# Side-chain replacements in a minibinder against 7,8-dihydroneopterin aldolase

The target is 7,8-dihydroneopterin aldolase from Gammaproteobacteria, an enzyme of folate biosynthesis. Its binding site combines helix, strand and loop, offering nonpolar side chains, charged groups and exposed backbone.

Target sequence: MQDIVFIEGLHTKAVIGVYEWEKVIWQELVFDIEMEHDNRVPAANDDIHKTLDYEAISNAIKGFCKEHQFELIETLAERLCALLIDRFGLTTITMTLRKPGAVPSARAVGVKIRRSA

The binder has 69 residues and meets this site mainly through two helices.

Starting binder sequence: QYPSMGGVKLTPEQAERFQARYEARLAAHRAFNDSGGRSPQARRDLAEAHRDLDSYFRRVKRKWLRSLQ

This is the structural model for those sequences.
């Protein structure tokens, strides 16, 4: 069983959706990310350079959402997982992407995907 | 509700006003969720914010459709 580094409740803005009006507004997206990482490695000598840099990963997510527009949250989640695996050398990432307010009677709707290198 | 035609074009000013209403509905939705869905006032606020957003979209859609004549 592999250790996890996680980011929970990361809020960012994106242009996302199939309708023309969605293409001209910024909608909130909320990410939960779980990434496999052997946390014994950085812990052995209290070495920050051996950790997963969750600040850099968070900034990559925000930057990706700023730079790219999609119609489907499925596409955004797929492409973002691929980017993070490649850029940060991840083995496995689980991403939960929520679109709050899209269905007013629901707390949120979204997708949850798991991808491996 | 069924999607709009998807061709509606908003001016920059309309997009800004629509964005503000979207953010108001988002805030009302958060307040309702934070109450565990148990606040009648939060439910009414959410319904009002939703109507304001929807009403504004319908108004700009009508204006856009008239501009095509």
């Amino acid at each position: 069983m592999q250790d996890i580094v996680f980011i929970e409740g990361l809020h960012t803005k994106a242009v996302i959706g199939v309708y023309e009006w969605e293409k001209v507004i910024w909608q909130e997206l909320v990410f939960d990310i779980e990434m496999e990482h052997d946390n014994r490695v950085p812990a052995a000598n209290d070495d920050i350079h051996k950790t997963l840099d969750y600040e850099a990963i968070s900034n990559a997510i925000k930057g990706f959402c700023k730079e790219h527009q999609f119609e489907l949250i499925e596409t955004l989640a797929e492409r973002l997982c691929a980017l993070l695996i490649d850029r940060f050398g991840l083995t496995t990432i689980t991403m939960t992407l929520r679109k709050p307010g899209a269905v007013p009677s629901a707390r949120a709707v979204g997708v949850k995907i798991r991808r491996s290198a | 509700q069924y999607p709009s035609m998807g061709g509606v074009k908003l001016t920059p000013e309309q997009a800004e006003r629509f964005q503000a209403r979207y953010e108001a509905r988002l805030a009302a939705h958060r307040a309702f969720n934070d109450s565990g869905g148990r606040s009648p006032q939060a439910r009414r606020d959410l319904a009002e914010a939703h109507r304001d957003l929807d009403s504004y979209f319908r108004r700009v859609k009508r204006k856009w459709l008239r501009s095509l004549q």

All structures and effects on binding described here are computed, and none has been tested by experiment. Each candidate is made from the working design, the best binder so far, and takes its place only if it is predicted to bind better.

## 1. F18L

For the binder carrying F18L, predicted association with the target is favored over the starting design. In the binder's first helix, phenylalanine rests against target W21 and I25. Leucine keeps only the I25 contact, while binder Y22 now reaches W21. The smaller side chain may let its neighbor settle differently in this setting. F18L enters the working design.

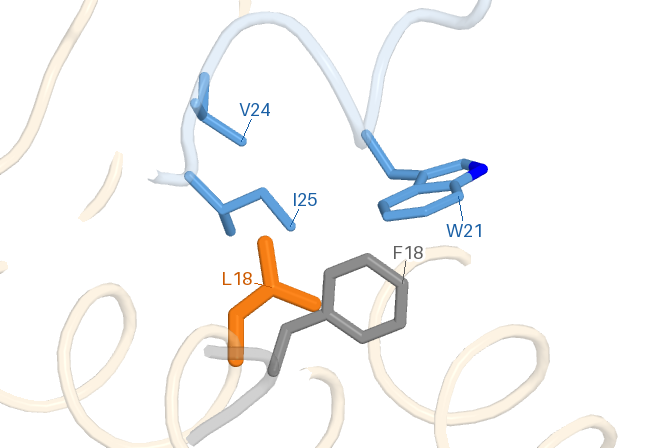
F18L beside target W21, V24 and I25, with the old side chain in gray, the new one in orange and target residues in blue. Throughout, dashed lines are the polar contacts of just the one model drawn; only those that persist from model to model count as bonds in the text.

## 2. Y22I

Computationally, the binder carrying Y22I binds far less favorably than the working design. This first-helix tyrosine lies against target W21, I25 and Q27 and hydrogen-bonds to the backbone of target E28. Isoleucine has neither its reach nor its hydroxyl, which probably explains the loss, although the candidate cannot be placed reliably on the target. Y22 stays.

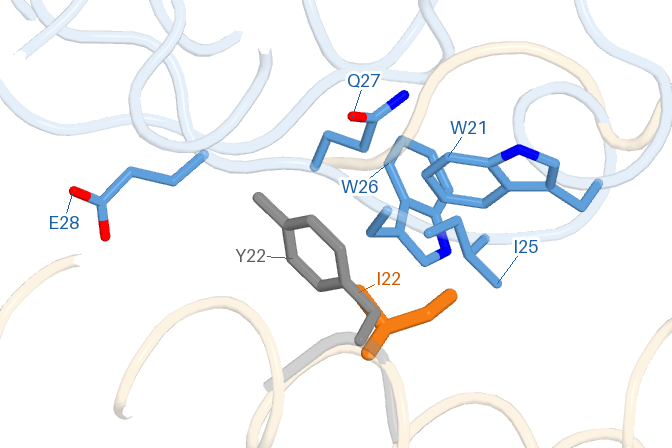
Y22I laid onto the earlier design's pose, with target W21, I25, W26, Q27 and E28.

## 3. R30P

Predicted binding after R30P is on par with that of the working design. Proline removes a salt bridge from the first helix to target E28 and makes no lasting contact itself. Elsewhere, binder M5 and N33 gain hydrogen bonds to the backbone of target K23 and S105, respectively, and binder F32 meets target P104. These gains may offset the loss. R30 is retained.

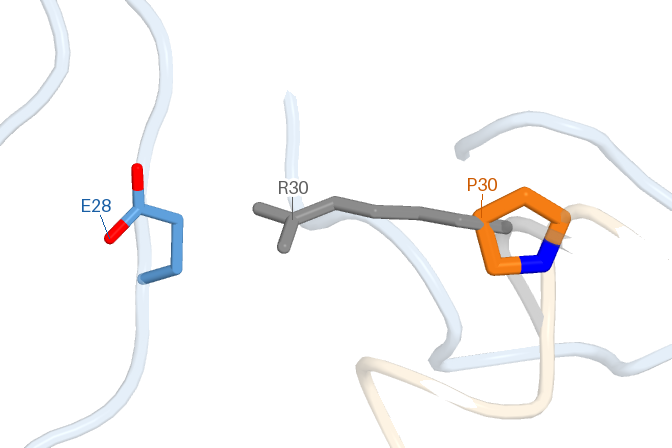
R30P with target E28.

## 4. G37F

With G37F, modeled association is favored over the working design. Glycine, in the loop between the binder's helices, has no stable contact with the target. Phenylalanine lies along target S105, A106 and R107, so the benefit plausibly comes from covering more of this target loop. G37F is carried forward.

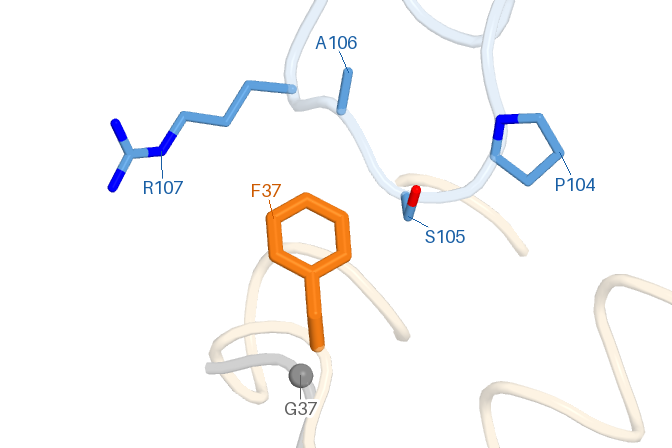
G37F beside target P104, S105, A106 and R107.

## 5. P3I

The candidate carrying P3I is computed to bind less favorably than the working design. Proline, in the binder's N-terminal loop, nestles among target V15, V24, I25 and W26, whereas isoleucine only grazes V24. Both are nonpolar, so the difference may lie in the loop shape each one encourages. P3 stays.

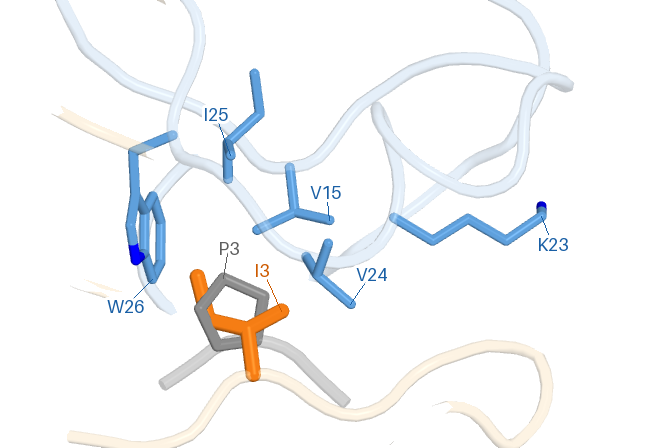
P3I with target V15, K23, V24, I25 and W26.

## 6. R43E

Binding after R43E is expected to match that of the working design. Neither arginine nor glutamate at this second-helix position engages the target consistently, which probably explains why reversing the charge matters so little. The replacement is not kept.

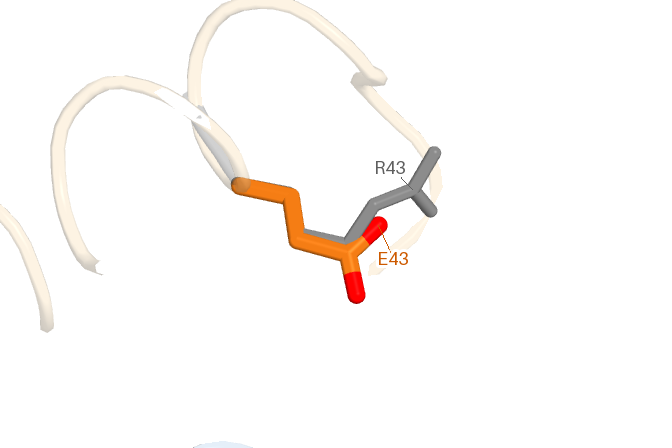
R43E, with no target residue close enough to be drawn.

## 7. F37V

For the binder carrying F37V, predicted association is on par with the working design. Valine gives up the ring's contacts with target S105, A106 and R107, and nearby polar interactions rearrange. Binder D34 gains a salt bridge to target R107, binder R38 bonds to the backbone of target S105, and binder N33 replaces H29 in bonding to the backbone of target P104. This may compensate for the missing ring. F37 remains.

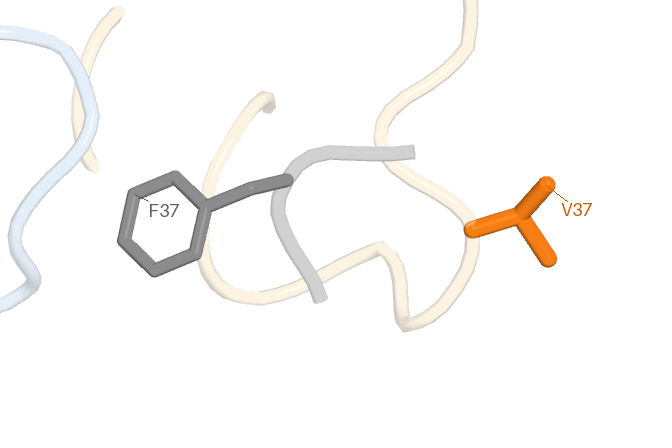
F37V, with the old binder laid onto the new pose.

## 8. M5Y

Computationally, the M5Y candidate binds comparably to the working design. Methionine in the N-terminal loop touches target V15, K23, Q69, F70 and E71, while the stiffer tyrosine reaches only K23 and Q69. The broader footprint of methionine therefore seems to bring little net benefit. M5Y is set aside.

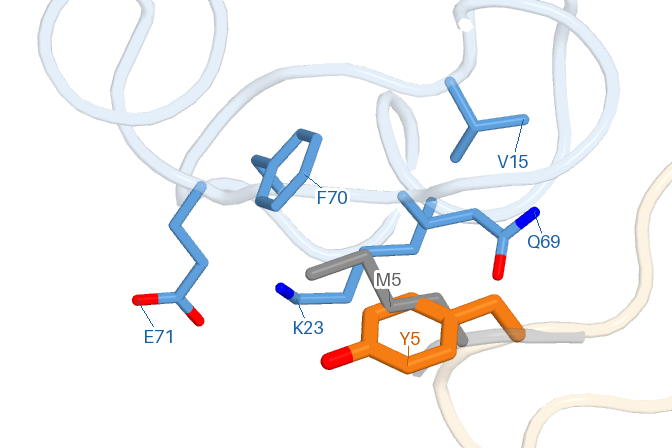
M5Y among target V15, K23, Q69, F70 and E71.

## 9. M5Q and N33A

Predicted binding after M5Q and N33A together is better than that of the working design. Glutamine abandons most of methionine's contacts and only brushes target K23 and Q69. In the first helix, asparagine's packing against target R107 gives way to a hydrogen bond from alanine's backbone, and binder D34 gains a salt bridge to the same arginine.

The smaller residue may give that arginine room to engage, but neither replacement is tested alone, so neither can take the credit. Both are carried forward.

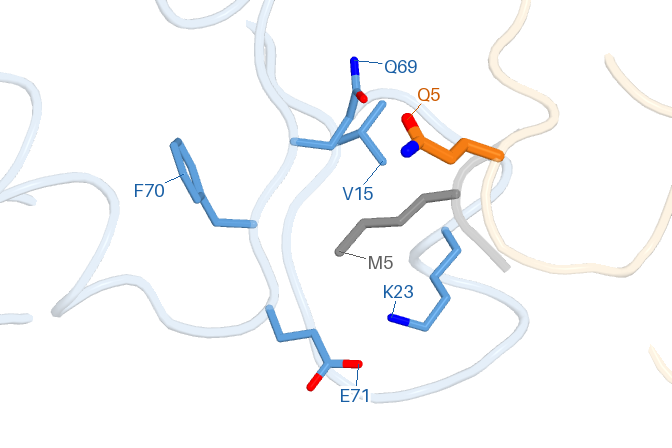
M5Q with target V15, K23, Q69, F70 and E71.

## 10. P3G and Q5E

With P3G and Q5E, modeled association is level with the working design. Glycine trades proline's contacts with target V15, V24, I25 and W26 for a faint touch on target K23, and glutamate has no persistent partner. The contacts do not explain why this loss of packing is tolerated when P3I is not. Neither replacement is kept.

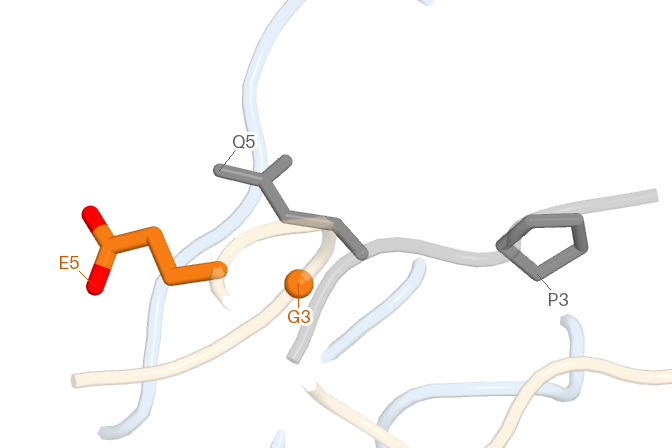
P3G and Q5E, with the old binder laid onto the new pose.

## 11. Q5N

The binder carrying Q5N is computed to bind comparably to the working design. Glutamine skims target K23 and Q69, and the shorter asparagine skims target V15 and K23. Exchanging one loosely engaged amide for another appears to change little. Q5 stays.

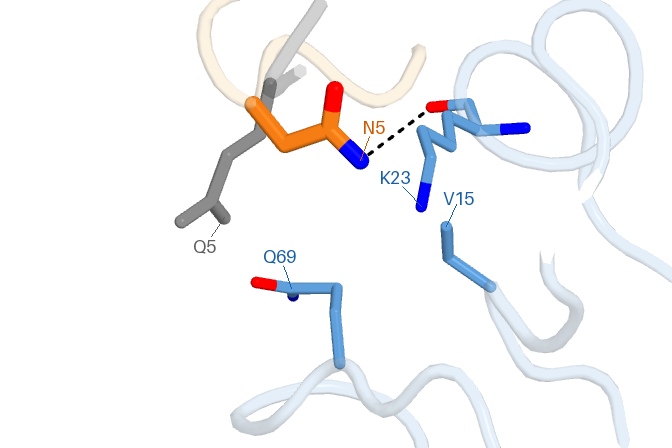
Q5N near target V15, K23 and Q69.

## 12. K61Y

Expected binding after K61Y is on par with that of the working design. This second-helix lysine lies against target E20 and forms a salt bridge with it. Tyrosine preserves the packing without the charge pair, while binder V8 gains contact with target V24. The salt bridge thus seems replaceable. K61 is retained.

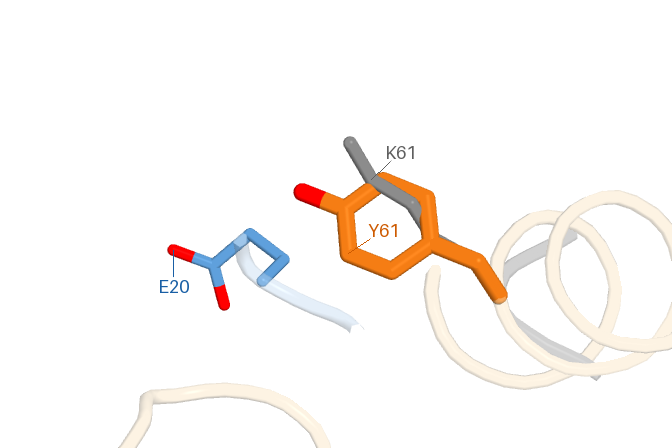
K61Y beside target E20.

## 13. L18F

For the binder carrying L18F, predicted association is on par with the working design. The restored ring adds target W21 and V24 to leucine's contact with I25, but binder Y22 and L53 both lose touch with W21, suggesting an even trade. Leucine's advantage in candidate 1 may depend on the surrounding sequence, which has since changed. L18 stays.

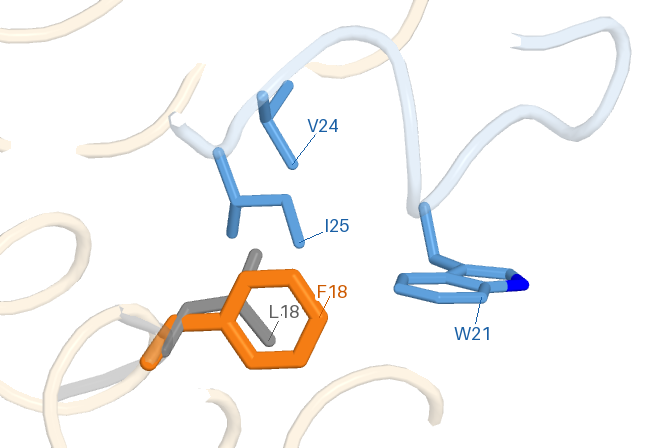
L18F with target W21, V24 and I25.

## 14. Y22I

Computationally, Y22I in the updated sequence binds far less favorably than the working design. Isoleucine still meets target W21 and I25, but loses the contact with target Q27 and the hydrogen bond to the backbone of target E28. Nonpolar contact alone appears insufficient here, where tyrosine can span from the hydrophobic patch to the target strand. Y22 is kept.

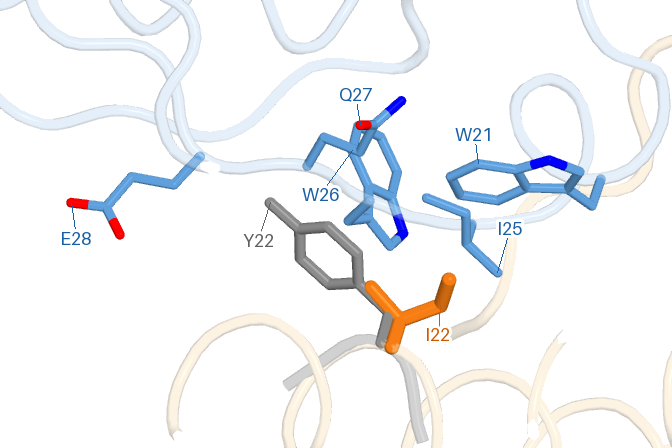
Y22I beside target W21, I25, W26, Q27 and E28.

## 15. F37Q

Predicted binding after F37Q is worse than that of the working design. Glutamine touches target S105 and hydrogen-bonds to its backbone, but gives up the ring's contacts with target A106 and R107. A polar group must shed water to make such a bond, so the gain may be too small to repay the lost packing. F37 remains.

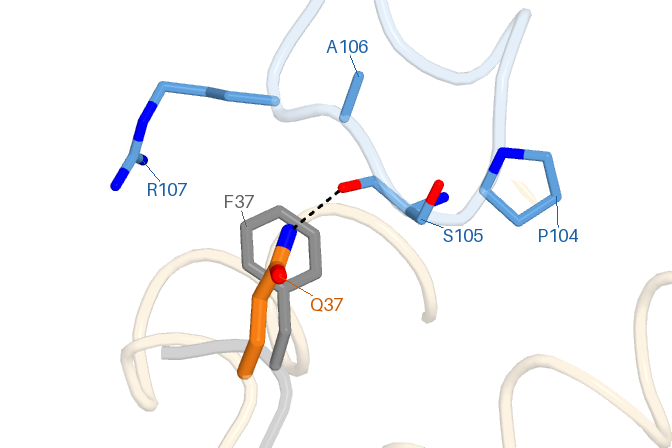
F37Q with target P104, S105, A106 and R107.

## 16. P3V and F57I

With P3V and F57I, modeled association is disfavored relative to the working design. Valine holds none of proline's target contacts. In the second helix, isoleucine keeps phenylalanine's contact with target W21 but not with E20, and binder K61 also loses its packing and salt bridge there.

Binder L18 takes over from Y22 against target W21, and binder Q19 gains target I25, apparently without making up the deficit. Either replacement could be responsible, and both are dropped.

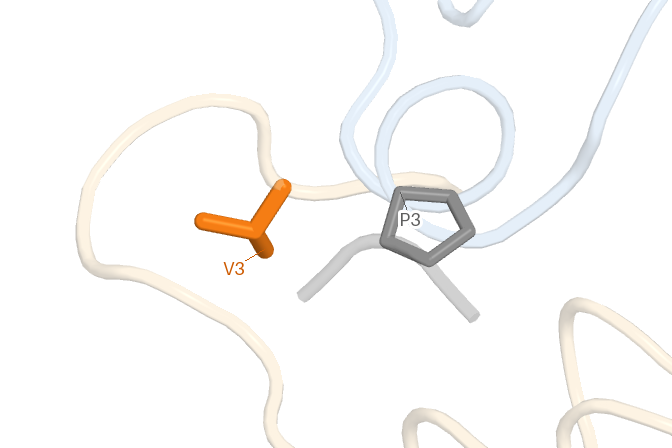
P3V, with the old binder laid onto the new pose.

## 17. F37S

The F37S candidate is computed to bind less favorably than the working design. Serine hydrogen-bonds to the backbone of target S105 but supplies none of the ring's packing along S105, A106 and R107. As with glutamine, a polar contact seems a poor substitute for a nonpolar side chain. F37 stays.

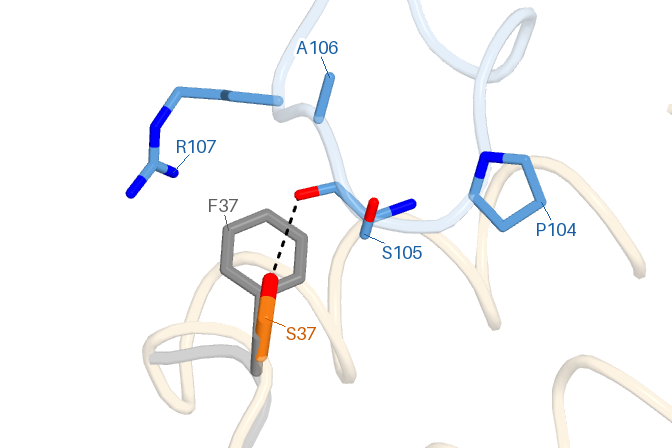
F37S beside target P104, S105, A106 and R107.

## 18. D54L

Predicted binding after D54L is better than that of the working design. Aspartate in the second helix has no regular target partner, whereas leucine settles against target W21. Binder L18 also gains target V24, while binder Y22 lets go of W21. A nonpolar side chain probably suits the tryptophan's broad ring better than a carboxylate, which prefers water. D54L is carried forward.

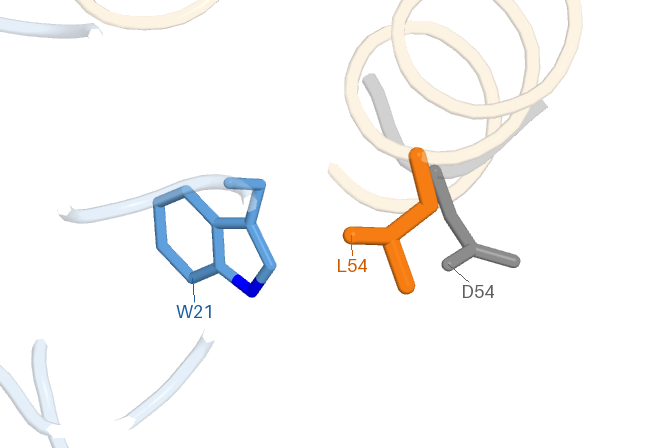
D54L with target W21.

## 19. K61R

For the binder carrying K61R, predicted association is on par with the working design. Arginine preserves the salt bridge to target E20 but not lysine's packing against it. Taken with K61Y, this suggests that either kind of contact serves about equally well. K61 is retained.

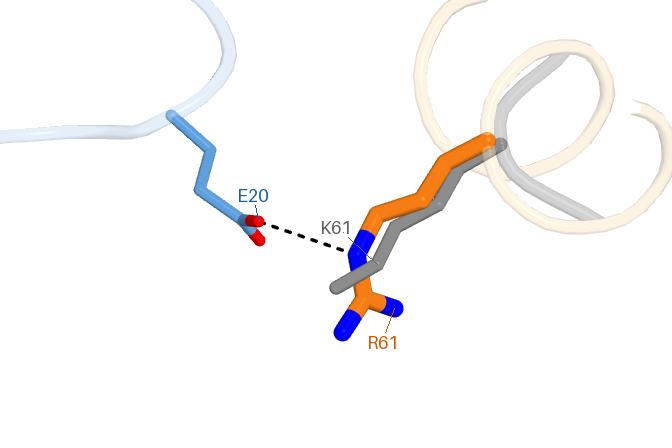
K61R beside target E20.

## The resulting design

The best design overall is candidate 18, which carries M5Q, F18L, N33A, G37F and D54L. It is predicted to bind far better than the starting design, and its interface is modeled with confidence.

Final binder sequence: QYPSQGGVKLTPEQAERLQARYEARLAAHRAFADSGFRSPQARRDLAEAHRDLLSYFRRVKRKWLRSLQ

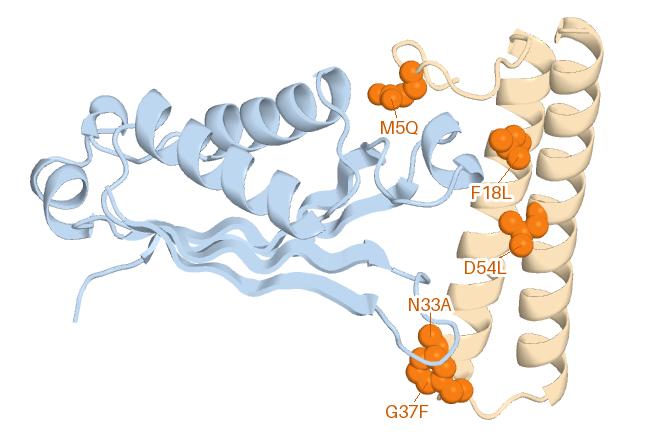
The whole final complex, with the target in pale blue, the binder in pale orange and side chains that differ from the start as orange spheres.

## What this target wants from a binder

Most clearly, the predictions favor tyrosine at binder position 22, where it lies against target I25 and Q27 and bonds to the backbone of target E28. They also favor nonpolar cover over target W21, V24 and I25, supplied by binder L10, L18, L53, L54 and F57. Leucine is preferred to aspartate at position 54, while position 18 can take leucine or phenylalanine, depending on context.

Along the target loop from G101 to R107, the predictions favor a nonpolar residue at binder position 37, either phenylalanine or, in the one setting tried, valine. Binder A33 and D34 engage target R107, although alanine's benefit is seen only together with M5Q. Binder Q19, R25 and H29 bond to the target backbone, and binder E23 pairs with target K13, but no candidate tests their importance.

Binder positions 5, 30, 43 and 61 tolerate the replacements tried. The predictions argue against isoleucine at position 22 above all, and also against glycine, glutamine or serine at 37, isoleucine at 3, and the combination of P3V with F57I.